The starting design was a nanobody modelled against a PIN domain-containing protein from Cyanophyceae. It sat across target helices and neighbouring loops, using all three complementarity-determining regions (CDRs) and part of its framework.

Target sequence: MLQKVIVDTSVLVASIDQSERHHTWVVQQLEQMEPPLLTCEAVISETWFLLGRVRGAREAFLPYLEQEQLQVVFSLESEIASVLALMKRYESVPASLADAELVRMAELYPRSSVFTLDSDFQIYRKYRDIPIPLIFPSV

Starting nanobody: QVQLVESGGALVQPGGSLRLSCAASGFTISGLMMRWYRQAPGKEREWVAGMLGVLGYASYEDSVKGRFTISRDDARNTVYLQMNSLKPEDTAVYYCNVFYKRNYWGQGTQVTVSS

In silico complex, binder last:
């Protein structure tokens, strides 16, 4: 069993917005996981922005942060060189800042999986060559 | 002080119904993931149902889908598990669970389904 789950923007949005294609699957996965889930500030910022278009969604997201269901465990300042290298390596995908931070988190937490709906994570590698373990819908 | 207290466990006949309650104190349940687990004798504790977040999205383990319903009363700070069409394999101690800075568990309530 993997010890840590790193979560991206797509999962957080789908957990709150019922109209998202994978909403039901995401909710079922989350309810079987043990909090806290790990993430970074870039993901929080993206999630907040996207939820602004859905009535009441930002209010539903606040308790994830307030009640520590999510933990922000990444310092961009401490990891800036690694993050910039990842952004350059995956420039053609293209990787966002959030993507690069999550890939770096997968390197910092070697017994982790990235919980994502974004198929680009099948392209990214940790330690240059190792596939990132994913929690990802099969269909 | 965070506390969870389950109640409502009983002996029932197969096909019967039962409603479990989990009264929470020391925190507000509406923004948290509230879950029910069960543990049969000699088996590991298994997840049964959960309710996610302020919007209260529910999900269920496959063997209980359509028979069990999780619900929440925010005014009473209480989570419920309505169990219908009970089977002998549903016999277990049922536990309420929440993560609020750490995992909290109730003491459990015994459900026995036998003819």
């Amino acid at each position: 069993m993997l010890q840590k789950v790193i979560v991206d923007t797509s999962v957080l949005v789908a957990s709150i917005d019922q109209s998202e294609r994978h909403h039901t699957w995401v909710v079922q996965q989350l309810e079987q996981m043990e909090p806290p889930l790990l993430t970074c500030e870039a993901v929080i910022s993206e999630t907040w922005f996207l939820l602004g278009r859905v009535r009441g969604a930002r209010e539903a997201f606040l308790p994830y942060l307030e009640q520590e269901q999510l933990q922000v465990v990444f310092s961009l300042e401490s990891e800036i060189a690694s993050v910039l290298a990842l952004m350059k390596r995956y420039e053609s995908v293209p990787a966002s800042l959030a993507d690069a931070e999550l890939v770096r988190m997968a390197e910092l937490y070697p017994r982790s999986s990235v919980f994502t709906l974004d198929s680009d994570f099948q392209i990214y590698r940790k330690y240059r060559d190792i596939p990132i373990p994913l929690i990802f819908p099969s269909v | 002080q965070v506390q969870l207290v389950e109640s409502g466990g009983a002996l029932v006949q197969p096909g019967g119904s039962l409603r479990l309650s989990c009264a929470a104190s020391g925190f507000t349940i509406s923004g948290l993931m509230m879950r029910w687990y069960r543990q049969a004798p000699g088996k590991e504790r298994e997840w049964v149902a959960g309710m996610l977040g302020v919007l209260g999205y529910a999900s269920y383990e496959d063997s209980v889908k359509g028979r069990f319903t999780i619900s929440r009363d925010d005014a009473r700070n209480t989570v419920y598990l309505q169990m219908n069409s009970l089977k002998p394999e549903d016999t277990a101690v049922y536990y309420c669970n929440v993560f609020y800075k750490r995992n909290y568990w109730g003491q459990g309530t015994q459900v026995t389904v036998s003819s």

Residues are numbered sequentially along each chain, not by an antibody scheme. In CDR2, Leu52, Tyr57 and Ser59 lay against the target helix bearing Val27, Gln28 and Glu31, while Val54 and Leu55 reached target Ala60. Leu32 of CDR1 and Tyr100 of CDR3 rested on target Gln67, and Phe99 of CDR3 covered target Pro35 and Pro36. All structures and effects described here were computed from models of the interface, not measured. Each trial mutated the parent sequence, meaning the best nanobody so far.

The first trial, S59R, made the modelled interaction much weaker. Ser59 had packed against target Gln28 and hydrogen-bonded through its backbone to target Glu31. With arginine, no reliable binding pose emerged. A positive charge might seem to suit the nearby glutamate, but the long side chain probably lacked room.

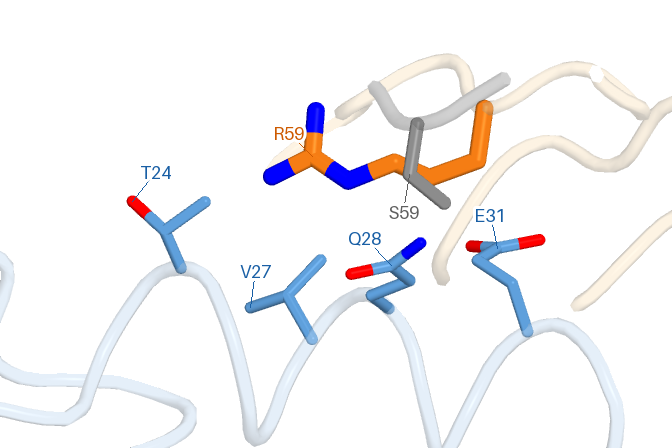
S59R near target Val27, Gln28 and Glu31, with the old side chain in gray, the new one in orange and target residues in blue. These views use one predicted model apiece and draw its polar contacts as dashes; only those that persist from model to model count as bonds in the text.

V54P with Y57W came out far behind in the prediction. Val54 had touched target Ala60 and Pro63. Tyr57 had lain against target Ile16, Gln18, His23 and Val27, and hydrogen-bonded to the Ile16 backbone. The variant could not be placed with confidence, and either a stiffened loop or a larger ring without a hydroxyl could have been responsible.

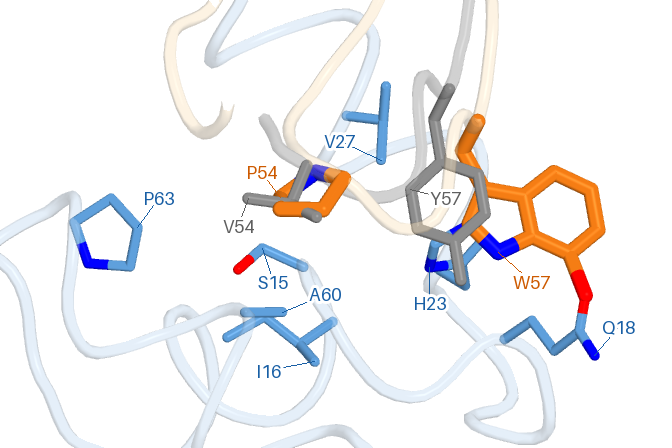
V54P and Y57W with target Ile16, His23, Val27, Ala60 and Pro63.

Y57P alone also greatly weakened the modelled interaction, leaving the pose uncertain. Proline has neither the reach of tyrosine nor its hydroxyl, so it presumably could not fill the site or bond to target Ile16.

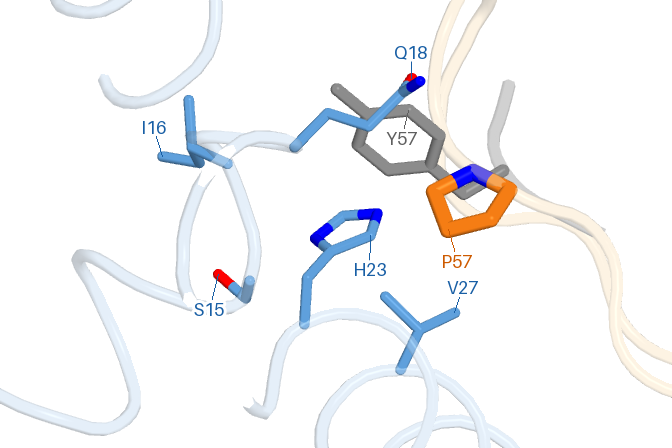
Y57P laid onto the parent's pose, with target Ile16, Gln18, His23 and Val27.

The pair G50R and L52H fell far behind in the prediction. In CDR2, Gly50 had only grazed target Glu31, while Leu52 had packed on target Val27 and Glu31 and made a backbone hydrogen bond to the latter. No dependable pose remained. Crowding at position 50 and a polar ring replacing a hydrophobic contact were both plausible causes.

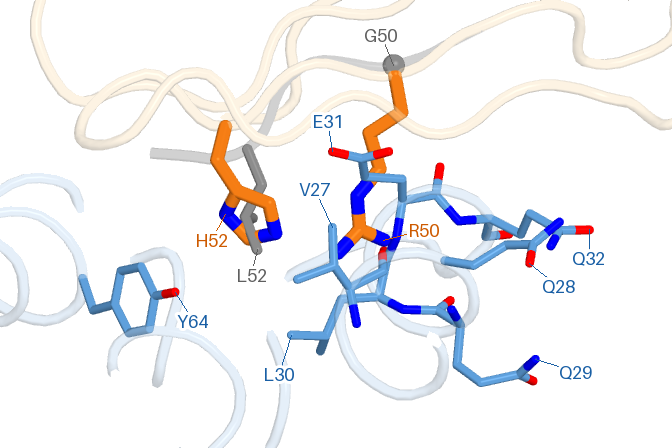
G50R and L52H laid onto the parent's pose, with target Val27, Leu30 and Glu31.

With Y57M and K101N, the modelled interaction became far weaker, and no convincing pose was found. Lys101 in CDR3 had scarcely met target Glu68, so losing the tyrosine's ring and hydroxyl seemed the likelier cause, although the mutations were not separated.

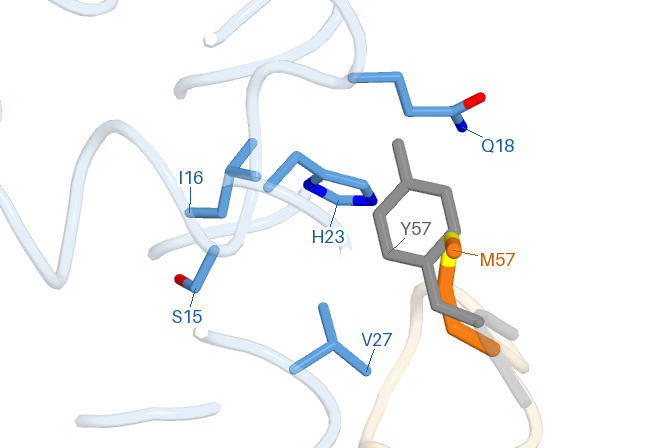
Y57M with target Ile16, Gln18, His23 and Val27.

Y57H came out far behind in the prediction too, with no trustworthy placement. Histidine kept an aromatic ring, but a smaller, more polar one. The site apparently needed tyrosine's particular combination of a broad face and a hydroxyl that reached the target backbone.

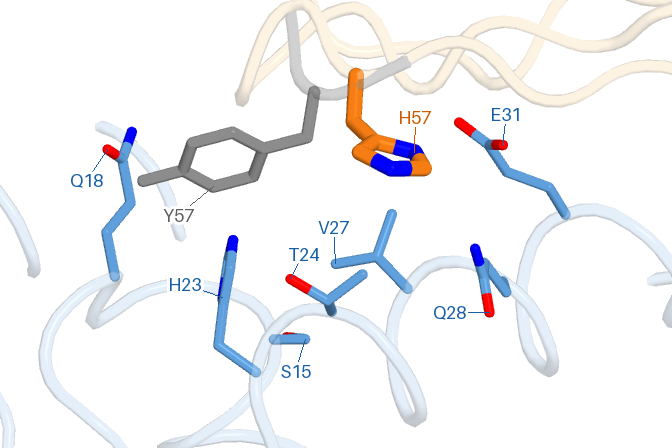
Y57H with target Gln18, His23, Val27 and Glu31.

G50S left the modelled interaction much weaker and the pose unresolved. The glycine's faint contact with target Glu31 did not explain so large an effect. Possibly there was no space for a side chain, or CDR2 needed glycine's backbone freedom.

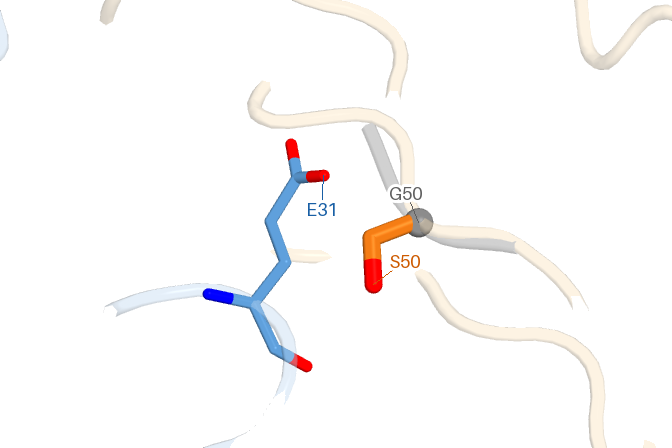
G50S laid onto the parent's pose, beside target Glu31.

T28N came out about level in the prediction. Neither threonine nor asparagine at this CDR1 position kept in contact with the target. Binder Met33 gained a contact with target Pro35, to no evident benefit, and the parent sequence was retained.

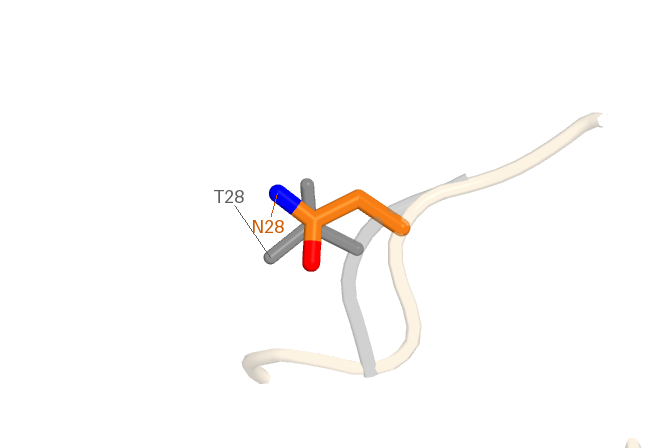
T28N, with no target residue close enough to be drawn.

F99W made the modelled interaction much stronger. Phe99 had packed on target Pro35 and Pro36, with a backbone hydrogen bond to target Gln69. Tryptophan lost that bond but kept the proline contacts, spread onto target Glu68 and Gln69, and hydrogen-bonded to the backbone of target Gln67 and Glu68. Its larger ring and its NH donor, which phenylalanine lacks, probably both helped. The backbones of binder Gly31 and Lys101 also formed bonds to target Gln67, while binder Met33 exchanged target Leu30 for Pro35. This variant became the parent sequence.

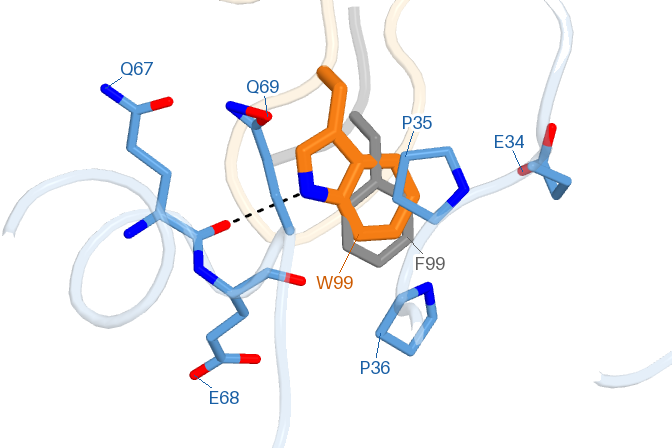
F99W with target Pro35, Pro36, Gln67, Glu68 and Gln69.

G31D came out ahead in the prediction. Gly31 in CDR1 had held target Gln67 through its backbone alone. Aspartate kept that bond and added one from its side chain, a carboxylate being a good acceptor for a glutamine amide. This apparently outweighed a lost contact between binder Leu52 and target Leu30, and the mutation was carried forward.

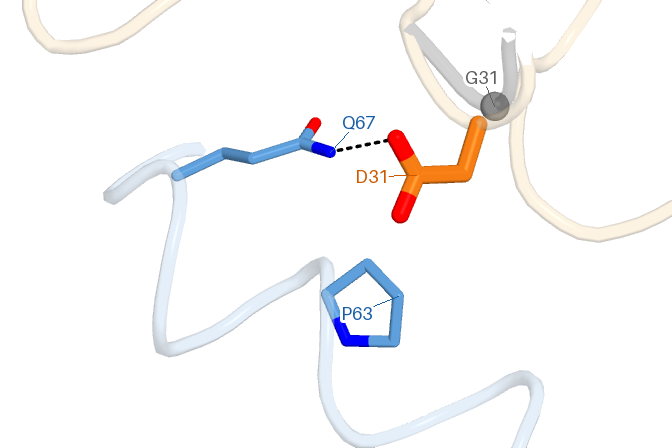
G31D with target Pro63 and Gln67.

L55F together with Y100N strengthened the modelled interaction. Phe55 packed on target Ile16 and Ala60, as leucine had in the parent sequence, and may have covered this hydrophobic patch more fully. Tyr100 had been hydrogen-bonding to target Glu66 and packing on Glu66 and Gln67, whereas asparagine only brushed Gln67. Binder Met33 picked up a contact with target Glu31. Neither mutation could be credited alone, and both entered the parent sequence.

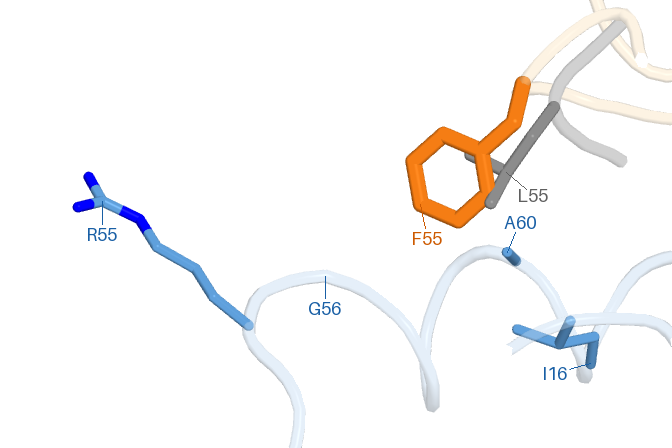
L55F with target Ile16, Arg55, Gly56 and Ala60.

S59T left the modelled interaction essentially unchanged. By now Ser59 bonded to target Glu31 through both backbone and side chain. Threonine preserved those bonds and the packing on target Gln28, and also touched target Val27. A small hydroxyl-bearing residue seemed sufficient, and serine stayed.

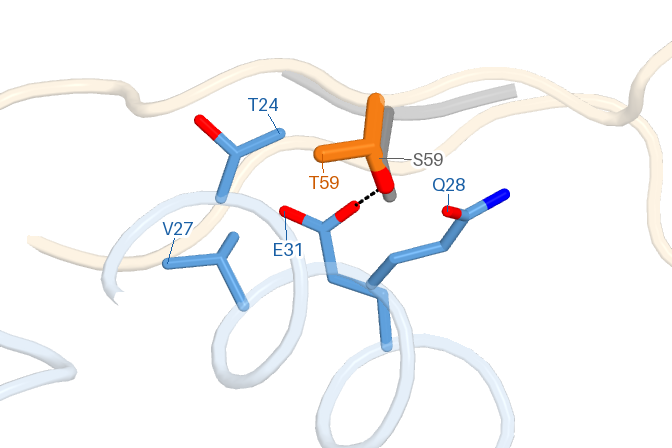
S59T with target Val27, Gln28 and Glu31.

W99T fell far behind in the prediction. Of the tryptophan's contacts, threonine kept only target Pro35, presumably being too short to span the site. The side-chain bond from binder Asp31 to target Gln67 also vanished, as did a salt bridge between binder Arg35 and target Glu34, suggesting that tryptophan had steadied the surrounding interface.

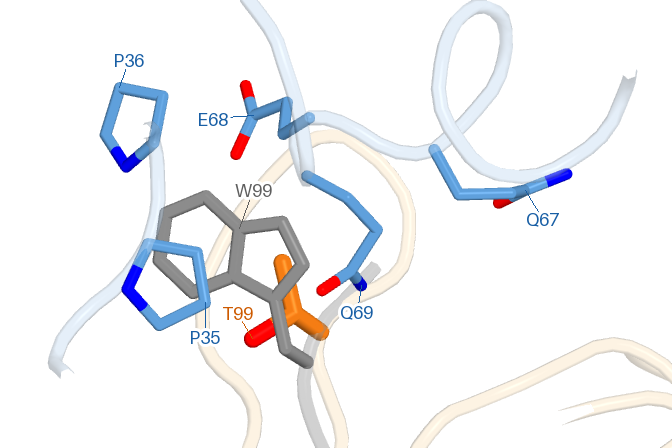
W99T with target Pro35, Pro36, Gln67, Glu68 and Gln69.

D31G with F55G weakened the modelled interaction sharply, and no credible pose was obtained. The mutations removed the aspartate's contacts with target Pro63 and Gln67 and the phenylalanine's packing on target Ile16 and Ala60. Earlier designs had docked with Gly31, so stripping position 55 was the likelier cause, though it was not tested alone.

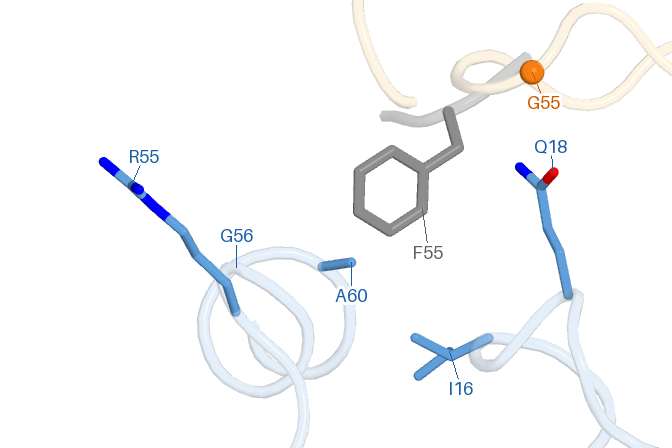
F55G with target Ile16, Arg55, Gly56 and Ala60.

W99Y came out far behind in the prediction. Tyrosine still packed on target Pro35, Pro36 and Gln69 and made a backbone bond to Gln69, much like the original phenylalanine, but missed the bonds to the target's Gln67 and Glu68 backbone. Binder Asp31 lost its side-chain bond, Arg35 its salt bridge and Met33 its contact with target Pro35. Aromatic character alone was evidently not enough.

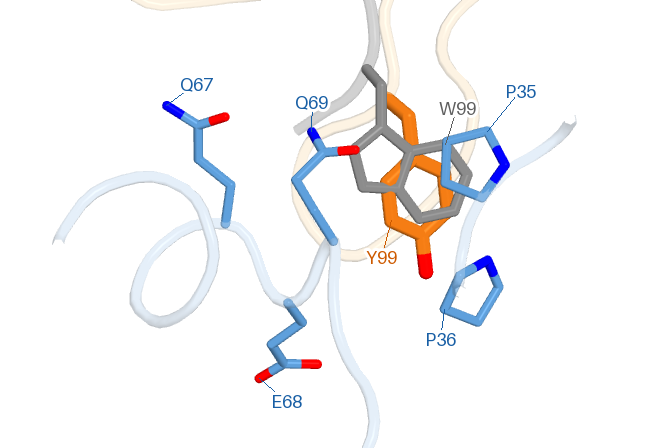
W99Y with target Pro35, Pro36, Gln67, Glu68 and Gln69.

Combining G50R with W99M made the modelled interaction far weaker, with no settled pose. Methionine could not offer tryptophan's flat ring or its hydrogen bonds, and arginine replaced a glycine beside target Glu31 where even serine had been unfavourable. Either might have sufficed.

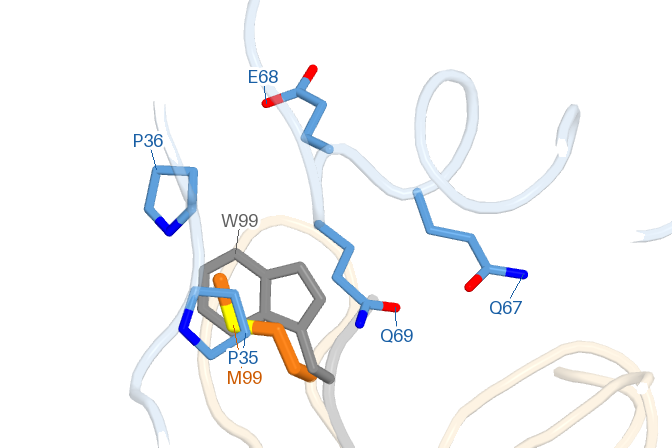
W99M laid onto the parent's pose, with target Pro35, Pro36, Gln67, Glu68 and Gln69.

A58N with S59Y came out far behind in the prediction and could not be reliably positioned. Ala58 in CDR2 had made only marginal contact with target Glu31, while Ser59 had bonded to it and packed on target Gln28. Tyrosine, like arginine, was probably too bulky at position 59, although the asparagine may have contributed.

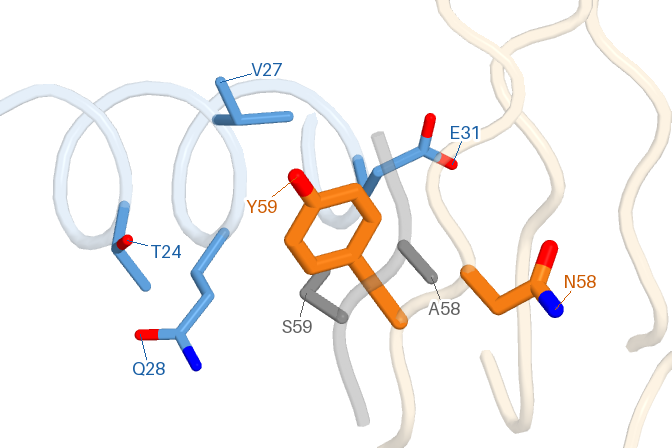
A58N and S59Y with target Val27, Gln28 and Glu31.

The best design overall carried G31D, L55F, F99W and Y100N. Its interface was predicted with confidence, and its modelled interaction was much stronger than that of the starting nanobody.

Final nanobody: QVQLVESGGALVQPGGSLRLSCAASGFTISDLMMRWYRQAPGKEREWVAGMLGVFGYASYEDSVKGRFTISRDDARNTVYLQMNSLKPEDTAVYYCNVWNKRNYWGQGTQVTVSS

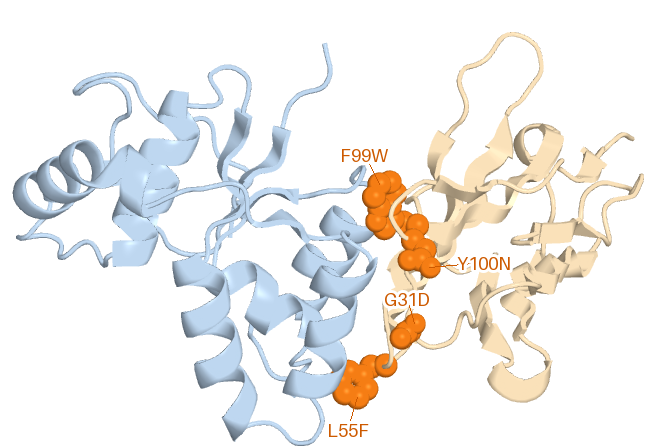
The final complex, with the target in pale blue, the binder in pale orange and the side chains that differ from the start as orange spheres.

The predictions favoured two aromatic anchors on the binder: Trp99, covering target Pro35 and Pro36 and bonding to the backbone of target Gln67 and Glu68, and Tyr57, lying against target His23 and Val27 and bonding to the backbone of target Ile16. Around them, they favoured aspartate at binder position 31 to engage target Gln67, and a sizeable hydrophobic residue at 55 over target Ile16 and Ala60. Phenylalanine's advantage there was seen only alongside Asn100. Near target Glu31, the models preferred glycine at binder position 50 and serine or threonine at 59, with Leu52 retained, though it was never changed alone. The mutations to avoid, by these predictions, were those that added bulk beside target Glu31, stripped the side chain from position 55, or replaced either anchor, even with another aromatic residue.